How does a binder grip a surface covered in charged and polar side chains, which water already solvates well? It has to repay the cost of displacing that water with salt bridges, hydrogen bonds and close packing. This is the problem posed by our target, a transcription regulator PadR N-terminal domain-containing protein from unclassified Candidatus Epulonipiscium.

Target sequence: MNTQLLILQLLSKQDMYGYEMIEELKVKSGEAFDLKVGTLYPLLHKLEINGHVKSYERVTETNKVRKYYSLTPKGEKLLGIQKSDWKKYMTAVQKVLGSNIYE

The binder is a 116-residue nanobody that begins with no reliably predicted position on the target.

Starting sequence: EVQLVESGGGLVQAGGSLGLSCSASGLTVSDVPMGWYRQAPGKQREFVARIMVSGRTDYADTVKGRFTISRDNAKNTVYLQMNSLKPEDTAVYYCSSYRSRYDEYWGQGTLVTVSS

The two are predicted to dock like this:
Amino acid sequence: MNTQLLILQLLSKQDMYGYEMIEELKVKSGEAFDLKVGTLYPLLHKLEINGHVKSYERVTETNKVRKYYSLTPKGEKLLGIQKSDWKKYMTAVQKVLGSNIYE
Amino acid sequence: EVQLVESGGGLVQAGGSLGLSCSASGLTVSDVPMGWYRQAPGKQREFVARIMVSGRTDYADTVKGRFTISRDNAKNTVYLQMNSLKPEDTAVYYCSSYRSRYDEYWGQGTLVTVSS
């Protein structure tokens, strides 16, 4: 599973805090993905250090202060590259399996 | 220009029900998170409910089980169904949208009065 691709995609649609990303990914995938905080936060840290996301504090809908993440222009570029790479990967897997697994 | 227009407010007796609508223009309700807030006289505005793009919903503890947020994408409208109303639900109800720190909008509000 390409967790980075999925997080970048979520952030391309709206700014989110960490638990929000976990819940949105779970709902959007029909509960196929259950991202853990121990995986998510190191990834967000890496993305921020590399300039792909920025963080800021905001009061949430539940009146709690949370750290929100925003996708940067550099992050948008990485998302595009990751989408292209995923498409190539899916094509390669299909060739190895020898049939269209989506039929 | 984004506009959010609330309707459906009015006077209702305690224990009753009322449905609010928020008609949107300049944005598509299925593409952004939508929410409801309320402000009672002399109090700060507080969160009531929201619906995410994914369809996931969140509610304030004070309204859970009584209020339901929903949307109709064909009408570009968000709803708040309020059941088992209490006098403490009396407030001006606001429709809102928040996508990012630069993309946040509010309606003018609709008054809901719950009499005992």

All structures and binding effects described here are computed predictions, not laboratory measurements. Numbering is sequential along each chain and follows no antibody scheme. Mutations are always in the binder, and each candidate is built on the best design so far, which it replaces only by outperforming it.

## Candidate 1

We begin with Val53Leu in CDR2, the second binding loop, and Tyr98Phe in CDR3. Neither original residue has contacts we can trust. When both are applied, binding is predicted to strengthen.

A defined complex emerges, with Leu53 against target Lys13 and Phe98 against target Asp15, Arg58 and Tyr68. A longer aliphatic chain and a less polar ring may pack better, though we cannot divide the credit. Both mutations carry forward.

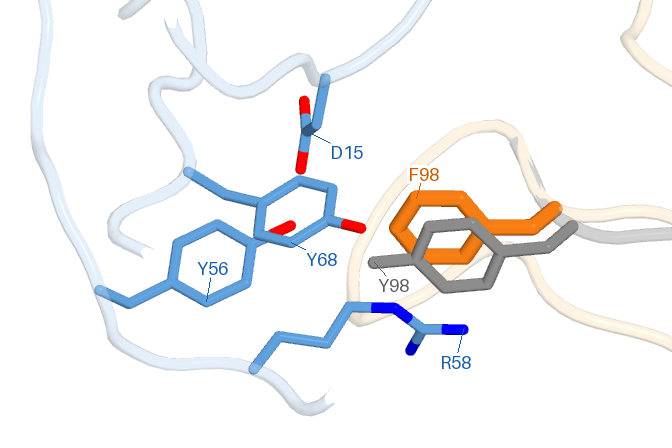
Tyr98Phe, with the old side chain gray, the new one orange, and target Asp15, Tyr56, Arg58 and Tyr68 blue. The close-ups each come from a single predicted structure, whose polar contacts are dashed; the text goes by what most predictions agree on, which may be fewer bonds.

## Candidate 2

Phe98Trp enlarges that ring, while Arg99Lys changes a residue that rests on target Gln14 and shares a backbone hydrogen bond with target Asp15. Against the best design so far, this pair loses on predicted binding.

No dependable complex is predicted. The indole may fit poorly, or lysine may support the loop less well.

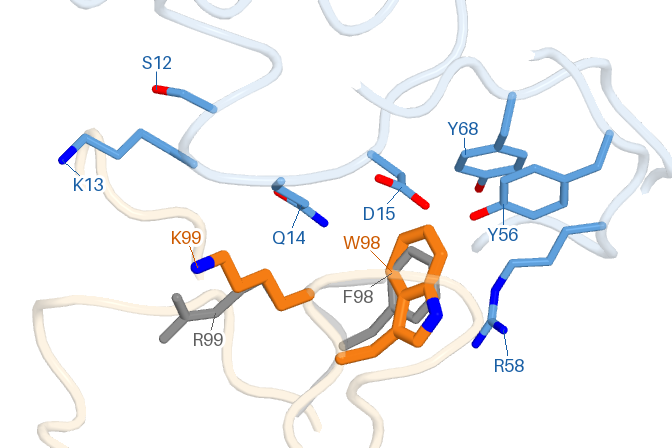
Phe98Trp and Arg99Lys near target Gln14, Asp15, Arg58 and Tyr68.

## Candidate 3

Here we examine Leu53Lys and Ser100His. Leu53 touches target Lys13, and Ser100 only grazes target Asp15 and Tyr56. Predicted binding is greatly diminished.

The binder's placement becomes uncertain. Setting one lysine beside another plausibly swaps packing for repulsion, although the bulkier histidine could also contribute.

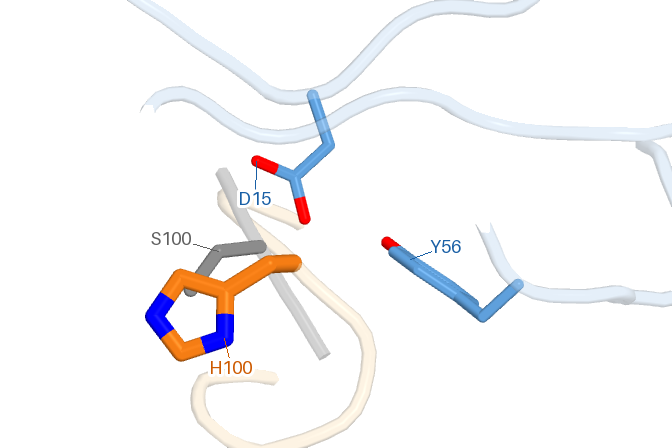
Ser100His, overlaid on the earlier pose, beside target Asp15 and Tyr56.

## Candidate 4

Arg56Tyr, Phe98Ile and Ser100Asp come together. Binder Arg56 lies along target Glu23 and Val27 and forms a salt bridge with Glu24, while Phe98 and Ser100 both border target Asp15. With these applied, binding is expected to weaken sharply.

There is no reliable arrangement to inspect. Losing the flat ring at 98 and bringing an acid near target Asp15 are both possible causes.

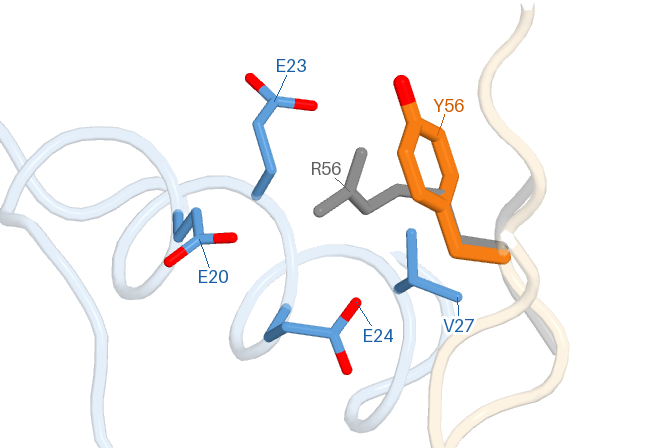
Arg56Tyr, overlaid on the earlier pose, with target Glu20, Glu23, Glu24 and Val27.

## Candidate 5

Leu53Ile reshapes the side chain touching target Lys13, and Glu104His replaces the acid paired with target Arg58. Against the best design so far, this candidate is predicted to lose on binding.

Its position on the target is unresolved. Histidine cannot reproduce the salt bridge, and isoleucine branches closer to the backbone, so either mutation could matter.

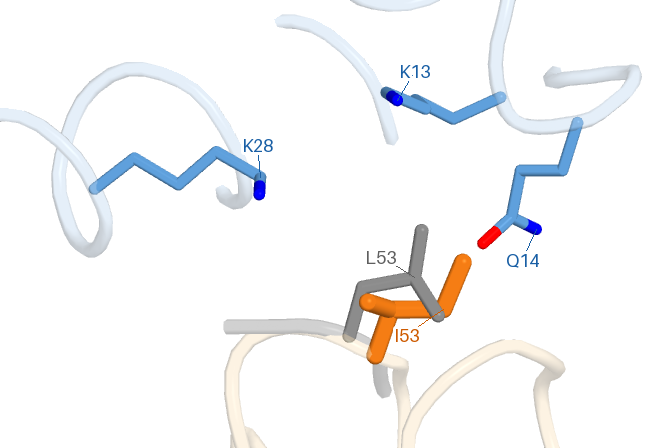
Leu53Ile near target Lys13, Gln14 and Lys28.

## Candidate 6

Consider Arg50Tyr with Phe98Asn. Arg50 forms salt bridges with target Glu20 and Glu61, and Phe98 covers target Asp15, Arg58 and Tyr68. Modelled binding falls steeply.

The binder no longer docks convincingly, perhaps because it gives up charge pairing in one loop and aromatic packing in another.

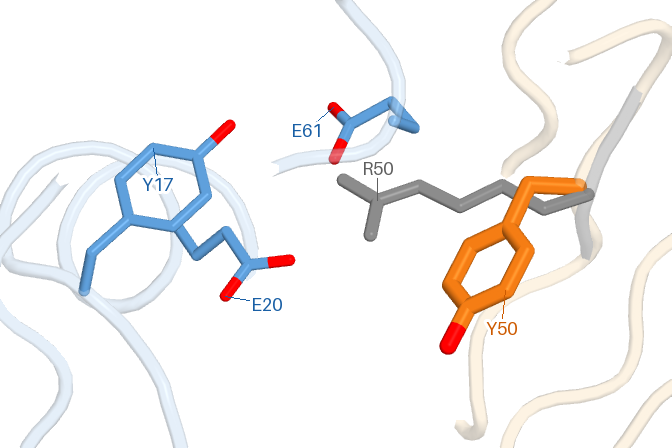
Arg50Tyr, overlaid on the earlier pose, with target Tyr17, Glu20 and Glu61.

## Candidate 7

Ser54Gly alters a residue that hydrogen bonds to target Glu24 and touches Val27. Arg101Lys alters one that makes a backbone hydrogen bond to target Asp15 and leans on Tyr56. When both are applied, binding is predicted to weaken.

New contacts cannot be assigned. Glycine removes a hydroxyl and may loosen the loop, while lysine lacks arginine's flat group for packing against a ring.

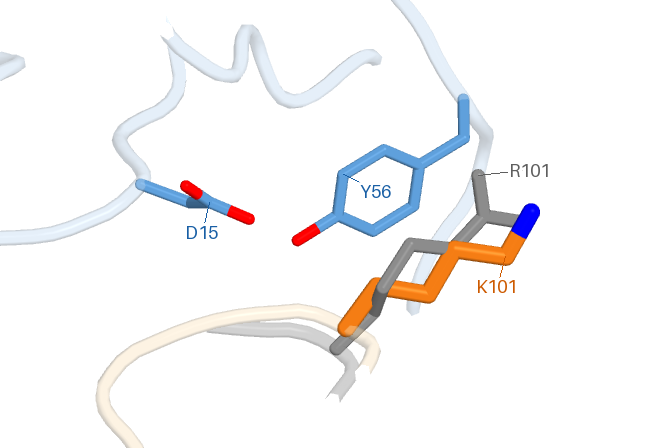
Arg101Lys beside target Asp15 and Tyr56.

## Candidate 8

This candidate combines Pro33Glu in CDR1 with Asp58Lys and Glu104His. Pro33 rests on target Gln14, binder Asp58 sits near the like-charged target Glu61, and Glu104 pairs with target Arg58. Against the best design so far, it wins on predicted binding by a wide margin.

Glu33 forms a salt bridge with target Arg58, despite lying near target Glu20. Binder Glu33, Phe98 and Arg99 all gain backbone hydrogen bonds to target Gln14. Lys58 just brushes target Tyr17 and Glu61, and His104 scarcely reaches target Arg58. The new bonds and relief of repulsion at binder position 58 probably outweigh the lost salt bridge. All three mutations carry forward, their separate effects unknown.

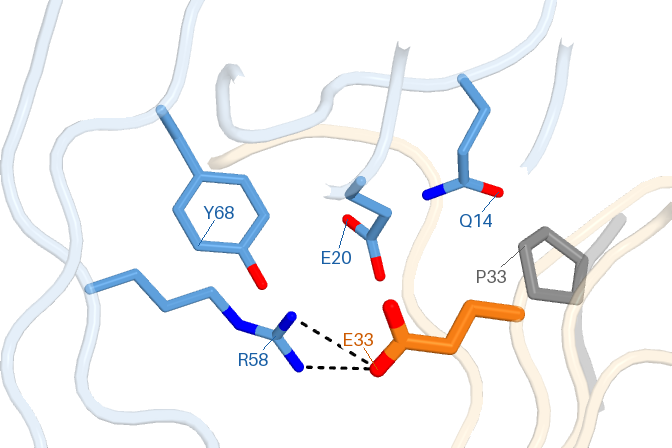
Pro33Glu among target Gln14, Glu20, Arg58 and Tyr68.

## Candidate 9

Here we examine Arg56Trp and the reversion His104Glu. Arg56 now pairs with target Glu23 and Glu24 and touches Val27, while His104 makes little contact. Predicted binding is enhanced.

Trp56 lies against target Tyr19, Glu20 and Glu23, and Glu104 recovers its salt bridge with target Arg58. Binder Arg50 trades its bonds to target Tyr17 and Glu20 for a hydrogen bond to the backbone of Thr60. Broad packing on the helix, the restored charge pair, or both may explain the gain. We keep both mutations.

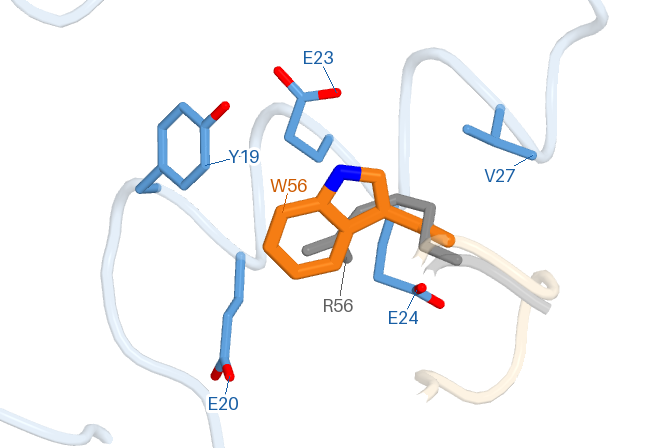
Arg56Trp with target Tyr19, Glu20, Glu23, Glu24 and Val27.

## Candidate 10

Glu33Asp shortens the acid that reaches target Arg58, and Ser100Asp replaces a light contact with target Asp15 and Tyr56. With these applied, binding is expected to weaken greatly.

No trustworthy complex remains. Asp33 may fall short of its partner, and Asp100 may repel target Asp15, as suspected in candidate 4.

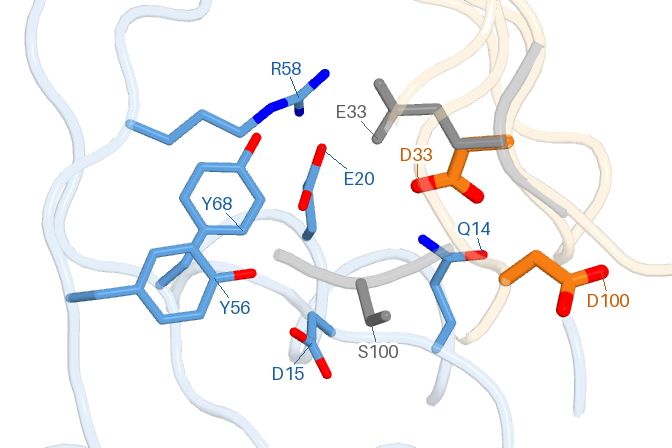
Glu33Asp and Ser100Asp, overlaid on the earlier pose, near target Gln14, Asp15, Tyr56 and Arg58.

## Candidate 11

Next come Leu53Ile, Trp56Arg and Phe98Trp. Leu53 now rests on target Gln14, Trp56 on the helix, and Phe98 on target Asp15, Arg58 and Tyr68. Against the best design so far, the trio loses heavily on modelled binding.

Ile53 still touches target Gln14, and Arg56 pairs with target Glu24. However, Trp98 loses the packing with target Asp15 and the backbone bond to Gln14, and Glu33 loses its salt bridge. The larger ring may disturb this network, with the loss of Trp56 possibly adding to the cost.

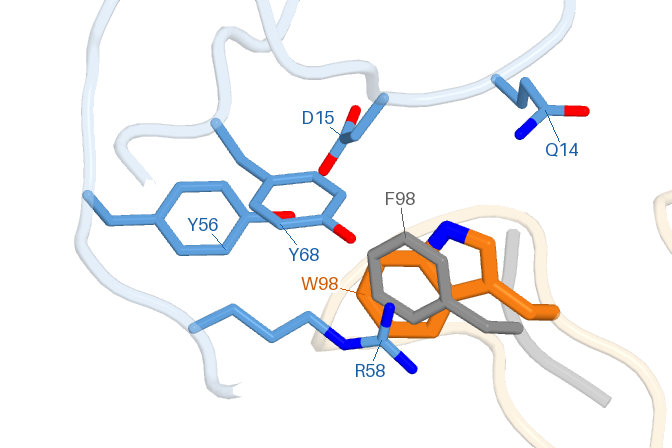
Phe98Trp among target Gln14, Asp15, Arg58 and Tyr68.

## Candidate 12

Leu53Ala trims the side chain on target Gln14, and Phe98Met puts a flexible chain in place of the ring on target Asp15, Arg58 and Tyr68. Computed binding is diminished.

Ala53 only skims target Glu24. Met98 keeps the old contacts except that with target Asp15. Reduced packing at both positions is a reasonable explanation.

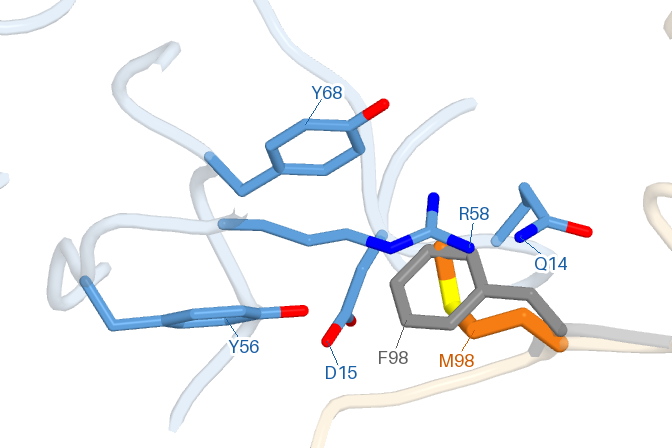
Phe98Met among target Gln14, Asp15, Arg58 and Tyr68.

## Candidate 13

Met52Arg changes a residue lying against target Glu20 and Glu24, and Arg99Tyr changes one with backbone bonds to target Gln14 and Asp15. When both are applied, binding is predicted to weaken markedly.

The binder cannot be placed with confidence. Arginine beside two acids looks attractive, but it may fit poorly, or tyrosine at 99 may mask any benefit.

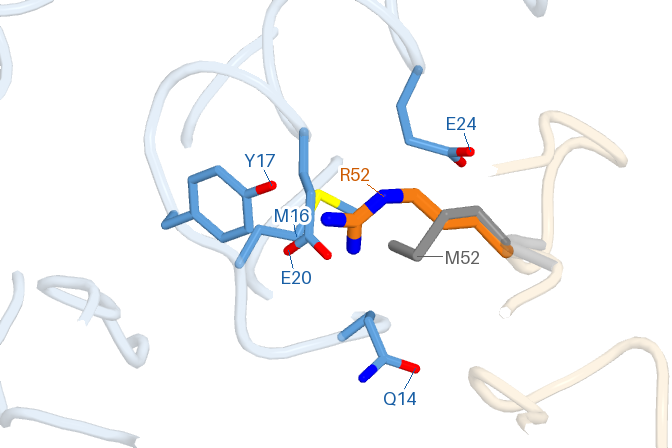
Met52Arg, overlaid on the earlier pose, near target Met16, Glu20 and Glu24.

## Candidate 14

Met52Asp is paired with Lys58Ser. Met52 contacts target Glu20 and Glu24, while binder Lys58 by now forms a salt bridge with target Glu61, close to target Arg66. In computed binding, this candidate falls far behind the best design so far.

Asp52 makes no lasting contact, and Ser58 hardly reaches target Glu61. Contacts with target Gln14, Tyr19 and Thr60 are lost elsewhere. An acid facing acids, together with a missing salt bridge, could account for this.

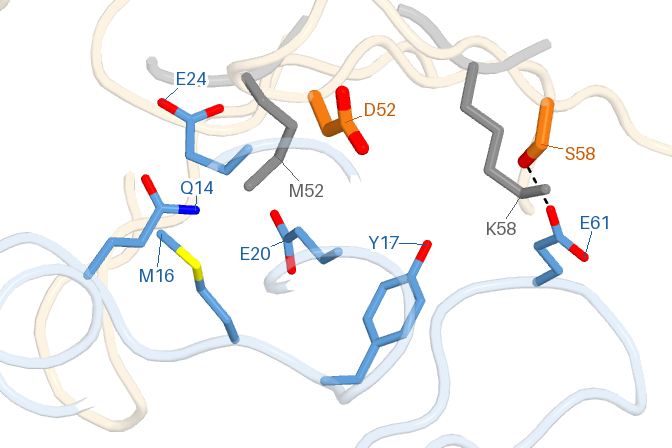
Met52Asp and Lys58Ser with target Glu20, Glu24 and Glu61.

## Candidate 15

Here we examine Val32Ala, Arg99Phe and Ser100Arg. Val32 brushes target Gln14, Arg99 makes backbone bonds to target Gln14 and Asp15, and Ser100 grazes target Asp15 and Tyr56. Predicted binding is much reduced.

Arg100 gains a salt bridge with target Glu76, but Ala32 has no stable contact and Phe99 loses both backbone bonds. The new charge pair apparently cannot compensate for a poorly seated loop.

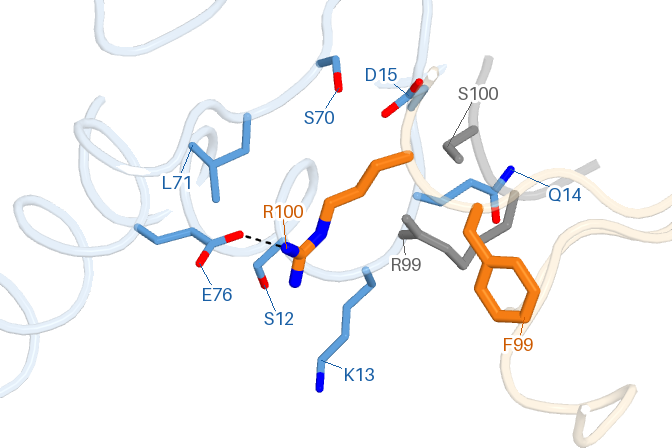
Ser100Arg and Arg99Phe near target Gln14, Asp15 and Glu76.

## Candidate 16

Arg99Leu and Ser100Gly alter the same stretch of CDR3, which runs alongside target Gln14 and Asp15. With these applied, binding is expected to weaken substantially.

The prediction settles on no clear complex. Although Arg99 bonds through backbone contacts, its side chain may help shape the loop, and glycine may add unwanted flexibility.

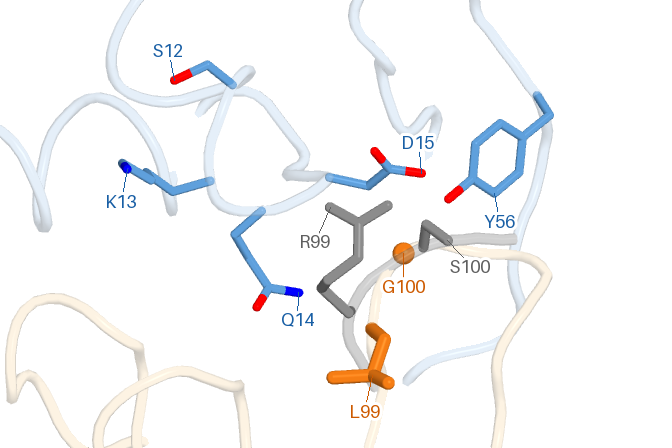
Arg99Leu and Ser100Gly, overlaid on the earlier pose, near target Gln14, Asp15 and Tyr56.

## Candidate 17

Glu33Gln neutralizes an acid paired with target Arg58, and Phe98Trp enlarges the ring touching that same arginine. Against the best design so far, the pair is predicted to lose by a wide margin.

Gln33 keeps the backbone bond to target Gln14 but forms no salt bridge. Trp98 contacts target Tyr56, Arg58 and Tyr68 while letting go of Gln14 and Asp15. Similar losses in candidate 11 suggest that these interactions matter.

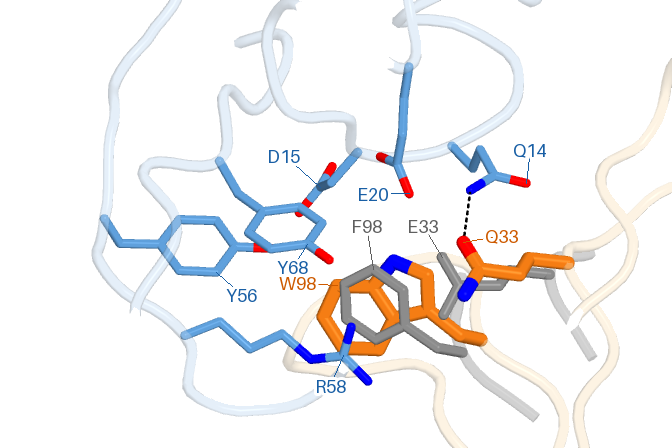
Phe98Trp and Glu33Gln with target Gln14, Asp15, Tyr56, Arg58 and Tyr68.

## Candidate 18

Consider Met52Phe and Leu53Phe, which replace the side chains on target Glu20 and Glu24 and on target Gln14, respectively. Expected binding is greatly diminished.

Both rings touch target Gln14 and Glu24, with Phe52 also on target Glu20 and Phe53 on target Lys13 and Met16. Yet Glu33 loses its salt bridge, and Arg50 and Ser54 lose backbone hydrogen bonds to the target. The added bulk may push polar partners out of alignment.

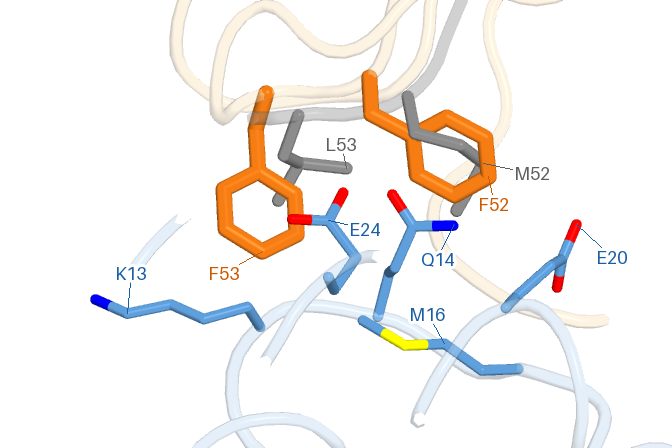
Leu53Phe and Met52Phe among target Lys13, Gln14, Met16, Glu20 and Glu24.

## Candidate 19

Arg50Tyr, Ser54Asp and Ser100Gly come together. Arg50 bonds to target Thr60 and Glu61, Ser54 to target Glu24, and Ser100 lightly touches target Asp15 and Tyr56. When all three are applied, binding is predicted to weaken severely.

No credible docking is found. Removing a positive charge and adding a negative one probably makes CDR2 a poorer match for this acidic surface.

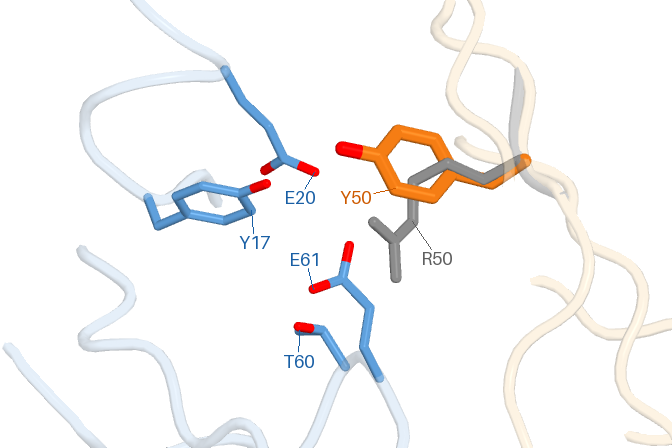
Arg50Tyr, overlaid on the earlier pose, with target Tyr17, Glu20, Thr60 and Glu61.

## What the target asks of a binder

Candidate 9 is the best design overall, with a confidently modelled interface and far better predicted binding than the start. It carries Pro33Glu, Val53Leu, Arg56Trp, Asp58Lys and Tyr98Phe.

Final sequence: EVQLVESGGGLVQAGGSLGLSCSASGLTVSDVEMGWYRQAPGKQREFVARIMLSGWTKYADTVKGRFTISRDNAKNTVYLQMNSLKPEDTAVYYCSSFRSRYDEYWGQGTLVTVSS

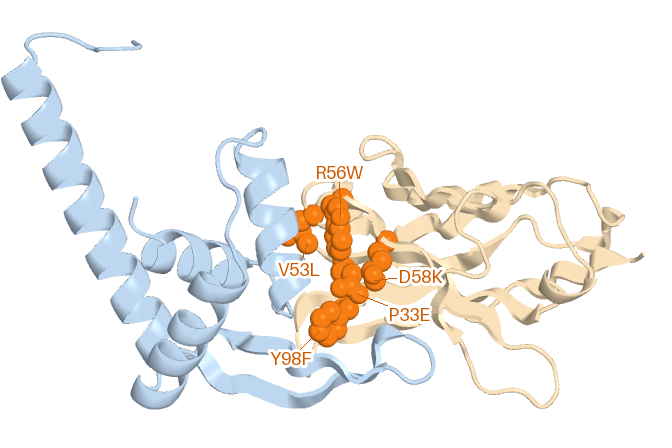
The final complex, with the target pale blue, the binder pale orange, and side chains that differ from the start as orange spheres.

Because the mutations always come in groups, preferences at single positions are inferences. Around target Arg58, the predictions favor glutamates at binder positions 33 and 104, with phenylalanine at 98 packing against that arginine and target Asp15 and Tyr68. They also favor backbone hydrogen bonds to the target's Gln14 and Asp15 loop, made by binder Glu33, Phe98, Arg99 and Arg101.

Along the acidic helix, the favored binder offers a flexible methionine at 52, a small hydrogen-bonding serine at 54 and a broad tryptophan at 56, with leucine at 53 resting on target Gln14 nearby. Positive side chains at binder positions 50 and 58 complement target Glu61.

The predictions argue against acids at 52, 54 or 100, rings at 52 and 53 together, tryptophan or nonaromatic residues at 98, and replacing Arg50 or Arg99. Above all, they favor side chains sized to pack without disturbing the surrounding hydrogen bonds and salt bridges.